User: A leucine in a loop of this target, a MarR family transcriptional regulator from the FCB group, is ringed by side chains of my 64-residue minibinder. What surrounds it?

Target: MNENGSPSLEGALDADTAAALQLWVVLNRALRAVAEHARRDLERHGLGPTEFAVLEVLYHRGALTLGEVGERVLLTSGSITYVADKLQQRGLLERRTCAADRRVCYADLTSEGRSRIAEIFPQHAQALCHVMDGLTTEEKRIATALLKRLGHHARDAR

Starting binder: MSIFEEAQEAIDRIGPEFPELRDEYYERKERYDKLWDQYDDEYELYLKVLNFLDLLNQIIKLAR

In silico complex, binder last:
Amino acid sequence: MNENGSPSLEGALDADTAAALQLWVVLNRALRAVAEHARRDLERHGLGPTEFAVLEVLYHRGALTLGEVGERVLLTSGSITYVADKLQQRGLLERRTCAADRRVCYADLTSEGRSRIAEIFPQHAQALCHVMDGLTTEEKRIATALLKRLGHHARDAR
Amino acid sequence: MSIFEEAQEAIDRIGPEFPELRDEYYERKERYDKLWDQYDDEYELYLKVLNFLDLLNQIIKLAR
């Protein structure tokens, strides 16, 4: 506060406000840096994040309807169809109708798709770990706990 | 400016030219904003977040 009890227009933030603004900036910077590294790792394997997510969900869950895949990877119905078409053209995904109800369309990995994701997943998990090596395991746990508390408070601030 | 604010400004500018992308952005953003208590699988959450951020980056690049 200046002499008149009014904050000056610049740099007159109290310590708590300044710390909050700094935290906001580093949250954004860290998120963008980690996400970009993850995207580049997938690109090195010839996949976009959306393609990877679809293949990965099918790998771990088995055959699913396109609606179920879209729900699990946060895609619209139009976008899931488009991505599935591209993956099918690449020989990584196949579709089939359900014998009991021909209106139901399932997606599943081909043999090639399954082999491809089994090879990529452990390398991608390692790349994700590596990008966060600036923190120890304990520091990652502390950061997780702190960010969960921050986020729950912000959401609950009805 | 955060990536979320940057993407919103981009979609406001280019949305009239790309109405399907604008509709996709708002649909996926609504679902993204609701992720807090619904998911306990850490890896599936990672995939959702990564996929949504990829959409935001595409929108930002298109608006440049």

Advisor: That is target Leu74, which the binder's second and third helices meet together. The third also lies along the target's helices, while the first reaches target Leu31 and Arg32. Every structure and outcome here comes from computation, so none reflects a measured affinity. Each design is compared with the incumbent, the best so far.

User: What happens with alanine in place of Phe4 and proline in place of Glu6, in the binder's first helix?

Advisor: Predicted affinity is lower. Phe4 rests against target Leu31 and Glu6 forms a salt bridge with target Arg32, but the new design has no reliable pose to compare. Lost bulk, lost charge or proline's strain on the helix could each contribute.

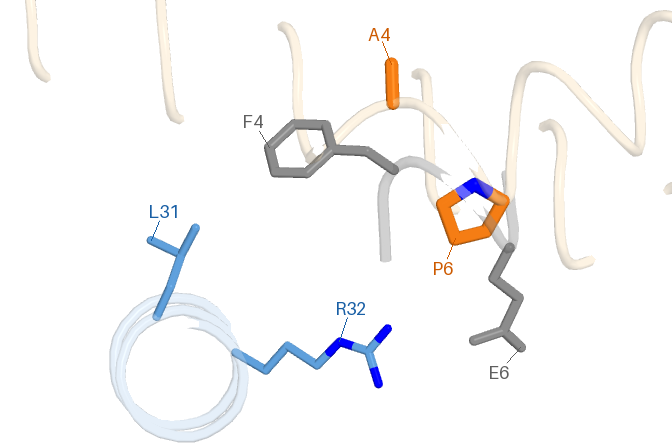
Alanine in place of Phe4 and proline in place of Glu6 near target Leu31 and Arg32, with old side chains gray, new ones orange and target residues blue. Here and below, any dashes link polar atoms that lie close in one sampled model; the text follows the consensus of the predictions, so the two can differ.

User: And lysine in place of Arg31, in the second helix?

Advisor: This is predicted to destabilize the complex. Arg31 lies against target Leu74 and hydrogen-bonds to the backbone of target Gly70 and Leu75. The lysine design's placement is uncertain, but charge alone seems insufficient: arginine's branched guanidinium can span backbone oxygens that a shorter amine may not.

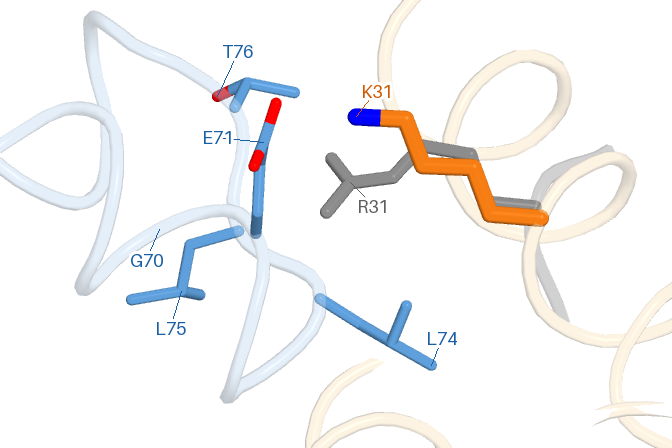
Lysine in place of Arg31, beside target Gly70, Leu74 and Leu75.

User: Histidine in place of Tyr43, with isoleucine in place of Phe52, in the third helix?

Advisor: Predicted affinity is about the same. Tyr43 touches target Phe52, Glu56 and Phe121. Histidine gives up the first, but hydrogen-bonds to Glu56 and reaches target His60. Isoleucine keeps the binder's contact with target Leu74. Gains and losses may cancel, and the starting design remains the incumbent.

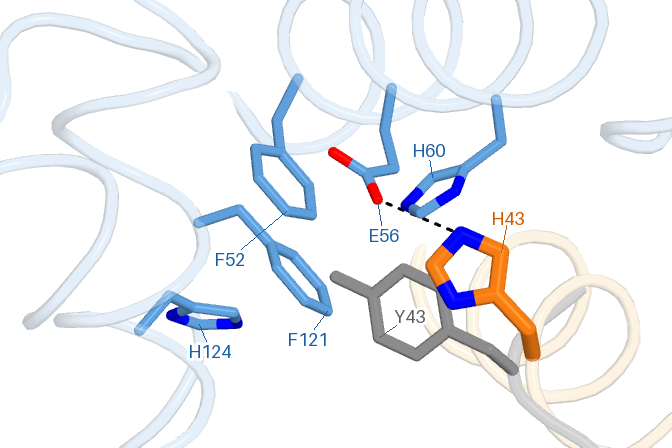
Histidine in place of Tyr43, with target Phe52, Glu56, His60 and Phe121.

User: Aspartate in place of Tyr39, in the loop before the third helix?

Advisor: Predicted affinity is higher, making this the incumbent. Neither residue has a lasting contact with the target, so contacts do not explain the gain. An effect on loop shape or overall charge is possible.

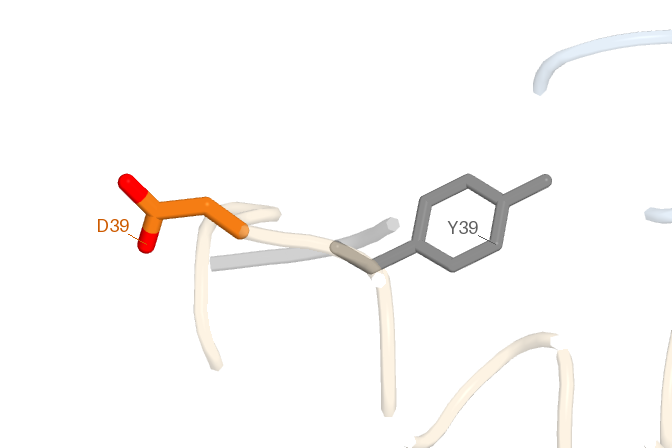
Aspartate in place of Tyr39, with no target residue near enough to draw.

User: Methionine in place of Tyr32, in the second helix?

Advisor: Predicted affinity hardly moves. Tyrosine only grazes target Leu74 in the incumbent, and methionine settles against it more fully, to no evident benefit. Tyr32 stays.

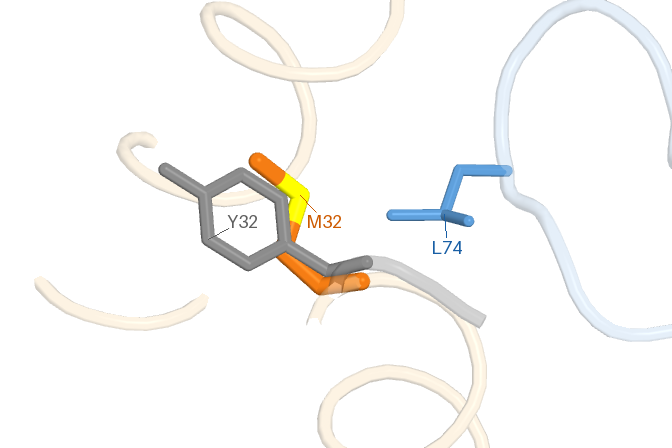
Methionine in place of Tyr32, next to target Leu74.

User: Methionine in place of Tyr43, plus tyrosine in place of Lys48, further along the third helix?

Advisor: The pair is predicted to destabilize the complex greatly. Methionine loses target Phe52. Lys48 stretches along target Arg72, Val73 and Leu74, whereas tyrosine retains only Leu74. Binder Arg28 and Arg31 also lose backbone hydrogen bonds to that region. A rigid ring may disturb the fit there, though the substitutions cannot be separated.

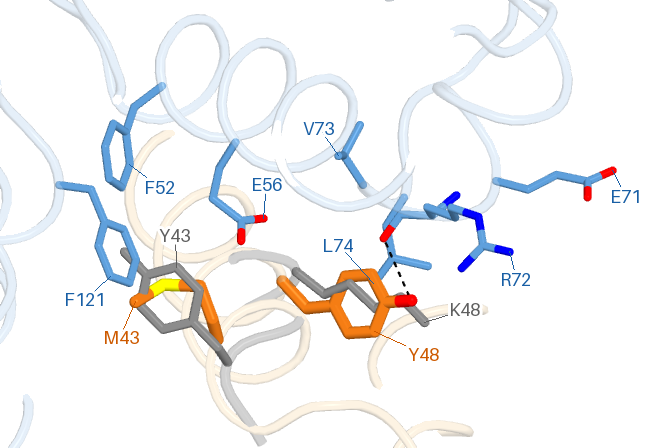
Tyrosine in place of Lys48 and methionine in place of Tyr43, with target Phe52, Arg72, Val73, Leu74 and Phe121.

User: Methionine in place of Arg31, and valine in place of Tyr46 in the third helix?

Advisor: Predicted affinity is much lower. Methionine still touches target Leu74 but cannot make arginine's backbone hydrogen bonds. Tyr46 hydrogen-bonds to target His124 and leans on it and Leu128, while valine reaches neither. Either loss could matter, and new salt bridges elsewhere apparently fail to compensate.

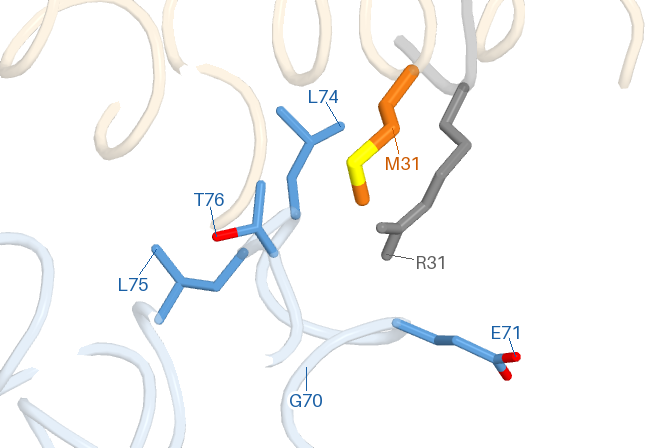
Methionine in place of Arg31, near target Gly70, Leu74 and Leu75.

User: Glutamate in place of Arg31, with alanine in place of the binder's Phe52?

Advisor: A large destabilization of the complex is predicted. Glutamate keeps contact with target Leu74, but a carboxylate cannot donate hydrogen bonds to backbone oxygens. Alanine only brushes that leucine, where phenylalanine covers part of it. Polar anchoring and nonpolar cover probably both suffer.

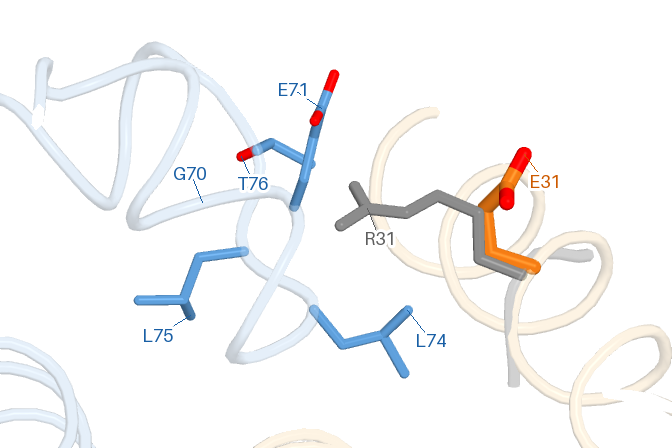
Glutamate in place of Arg31, facing target Gly70, Leu74 and Leu75.

User: Leucine in place of Glu5, in the first helix, and glutamine in place of the binder's Phe52?

Advisor: Predicted affinity is essentially unchanged, so the incumbent stands. Leucine drops Glu5's contact with target Trp24, while glutamine still meets target Leu74. Together with the earlier isoleucine, this suggests that binder position 52 does not need a ring.

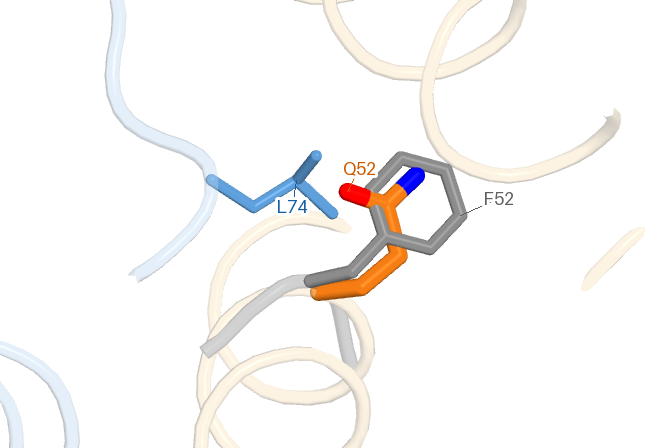
Glutamine in place of binder Phe52, beside target Leu74.

User: Threonine in place of Tyr46 and tyrosine in place of Leu50, a helical turn apart?

Advisor: Here predicted affinity is lower. Threonine loses target His124 and Leu128. Leu50 touches target Pro49, whereas the new tyrosine reaches target Ala38, Leu42 and Phe52 and takes over the hydrogen bond to His124. Moving the ring seemingly fails to replace what Tyr46 supplies, despite the added contacts.

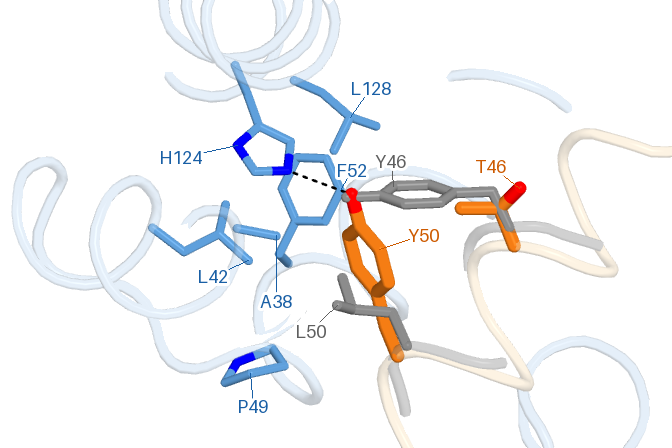
Tyrosine in place of Leu50 and threonine in place of Tyr46, with target Ala38, Leu42, Pro49, Phe52, His124 and Leu128.

User: Histidine in place of Lys48?

Advisor: Predicted affinity is far lower, and the model cannot place the binder with confidence. Lysine's long, flexible chain follows target Arg72, Val73 and Leu74. A shorter, mostly neutral ring probably suits that stretch poorly, which agrees with the design carrying tyrosine there.

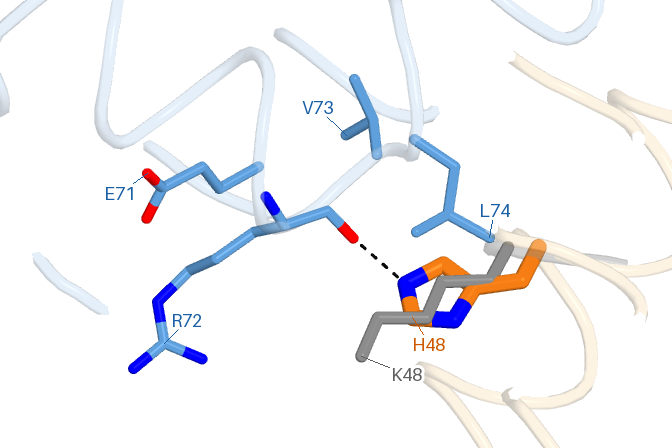
Histidine in place of Lys48, by target Arg72, Val73 and Leu74.

User: Glutamine in place of Ile3, in the first helix?

Advisor: No real change in affinity is predicted. Isoleucine only skims target Asn28, Leu31 and Arg32, and glutamine skims just Arg32, so there is probably little to lose. Ile3 is retained.

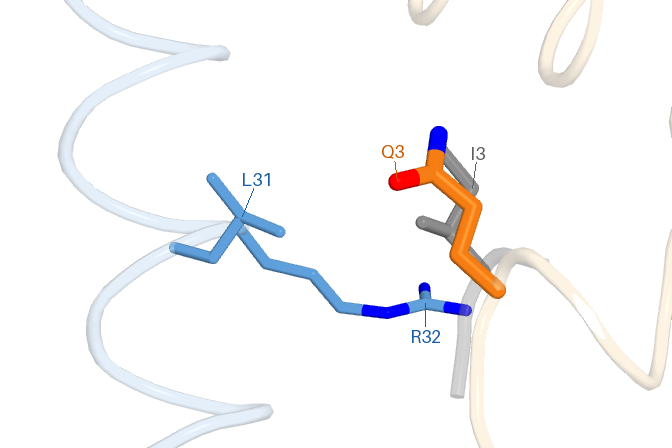
Glutamine in place of Ile3, near target Leu31 and Arg32.

User: Valine in place of Asn51 and histidine in place of Asp54, in the third helix?

Advisor: Together they are predicted to stabilize the complex, and this design becomes the incumbent. Asparagine hydrogen-bonds to target Thr50 and the backbone of Val73. Valine trades those bonds for nonpolar contact with target Val73 and Leu75. Histidine, like aspartate, sits against target Pro49, and binder Glu24 gains a hydrogen bond to target Thr76. Burying valine may cost less than stripping water from asparagine, but neither substitution can take sole credit.

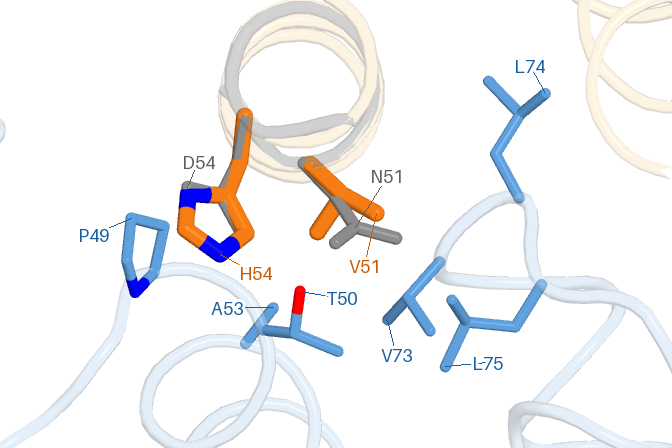
Valine in place of Asn51 and histidine in place of Asp54, with target Pro49, Thr50, Val73 and Leu75.

User: Tyrosine in place of Leu35, late in the second helix, and phenylalanine in place of His54?

Advisor: These are predicted to destabilize the complex. Tyrosine loses leucine's faint contact with target Leu74, phenylalanine keeps target Pro49, and binder Lys48 shifts off target Val73 while gaining a backbone hydrogen bond to Arg72. These small changes offer no clear explanation.

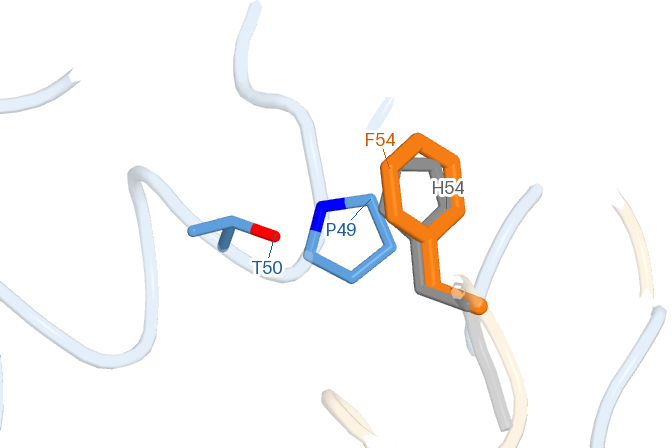
Phenylalanine in place of His54, near target Pro49 and Thr50.

User: Glutamate in place of Lys61, near the binder's C-terminus?

Advisor: Predicted affinity stays level. Neither side chain engages the target steadily, which probably explains why the charge reversal is tolerated. Lys61 remains.

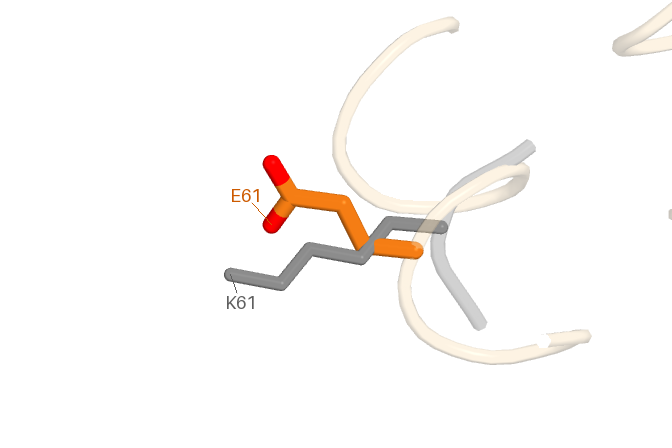
Glutamate in place of Lys61, with no target residue within drawing range.

User: Leucine in place of Glu42, early in the third helix?

Advisor: This is predicted to leave the complex about as stable. Neither residue makes a persistent target contact, so the added nonpolar surface seems to have nothing to cover. The incumbent is kept.

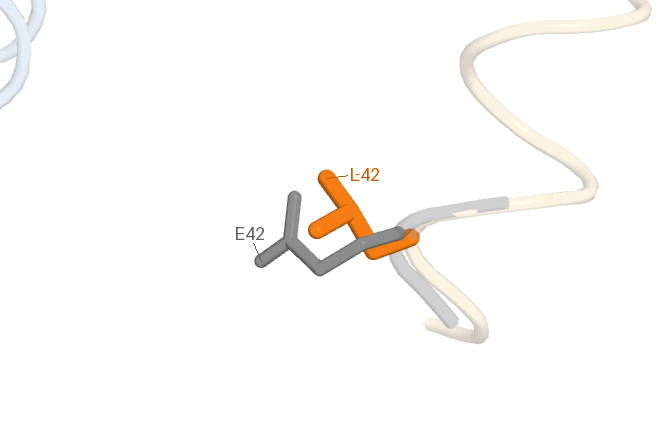
Leucine in place of Glu42, with no target residue close enough to show.

User: Tyrosine in place of Arg31, with methionine in place of Tyr32?

Advisor: Predicted affinity is sharply lower. Both new residues touch target Leu74, but the hydrogen bonds to the backbone of target Gly70 and Leu75 vanish, and binder Glu24 and Arg28 loosen their hold on target Thr76. Methionine alone is neutral in an earlier incumbent, so losing arginine is the likelier cause.

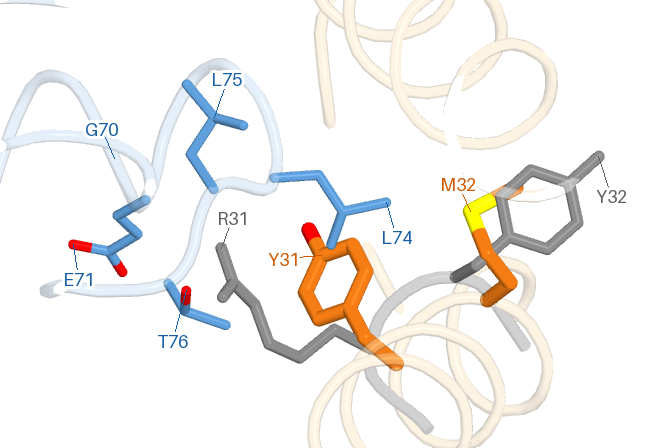
Tyrosine in place of Arg31 and methionine in place of Tyr32, with target Gly70, Leu74, Leu75 and Thr76.

User: Phenylalanine in place of Tyr32 and isoleucine in place of Tyr43?

Advisor: Predicted affinity is higher, giving a new incumbent. Phenylalanine preserves contact with target Leu74, and isoleucine keeps target Phe121 while leaving Glu56. No new contact accounts for the gain. Shedding hydroxyls beside nonpolar surfaces may help, though the share of each substitution is unknown.

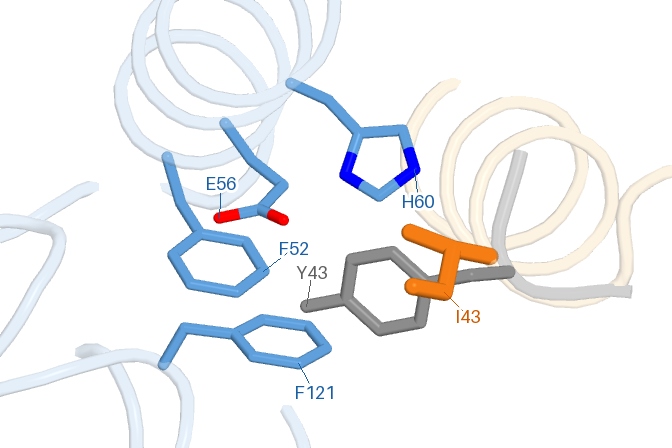
Isoleucine in place of Tyr43, with target Phe52, Glu56, His60 and Phe121.

User: Which design is best overall?

Advisor: That one, with far higher predicted affinity than the start and a confidently modelled interface. It carries forward Phe32, Asp39, Ile43, Val51 and His54.

Final binder: MSIFEEAQEAIDRIGPEFPELRDEYYERKERFDKLWDQDDDEIELYLKVLVFLHLLNQIIKLAR

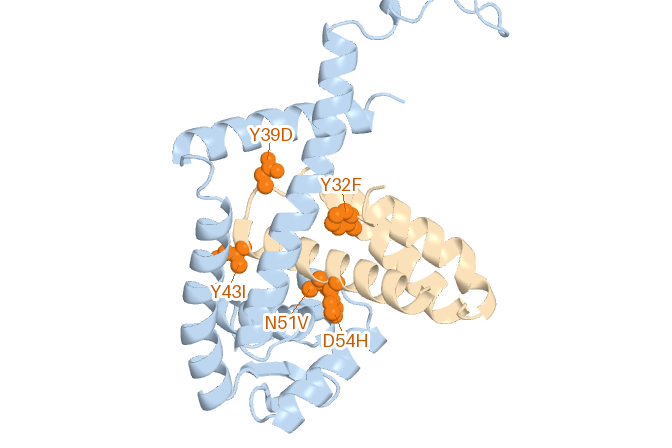
The whole final complex, with the target pale blue, the binder pale orange and side chains that differ from the start as orange spheres.

User: What does this target want from a binder?

Advisor: The predictions favor a close fit around target Gly70 through Thr76. Binder Arg31 supplies hydrogen bonds to the backbone there, and Lys48 lays a long chain alongside. Every design replacing either has lower predicted affinity, even with lysine at 31.

They also favor Tyr46 against target His124 and Leu128, although it is only replaced alongside other substitutions. With the same caveat, they favor nonpolar Val51 on target Val73 and Leu75, His54 on Pro49, Phe32 on Leu74 and Ile43 on Phe121. Asp39 helps for unclear reasons. Binder Trp36, Leu47 and the salt bridges from Asp37, Asp41 and Glu44 to target arginines persist but are untested.

Binder positions 3, 42 and 61 look tolerant. The predictions argue against rings at 48, short side chains at 46, and pairing alanine at 4 with proline at 6. Above all, they disfavor giving up Arg31's backbone hydrogen bonds for a side chain that merely touches target Leu74.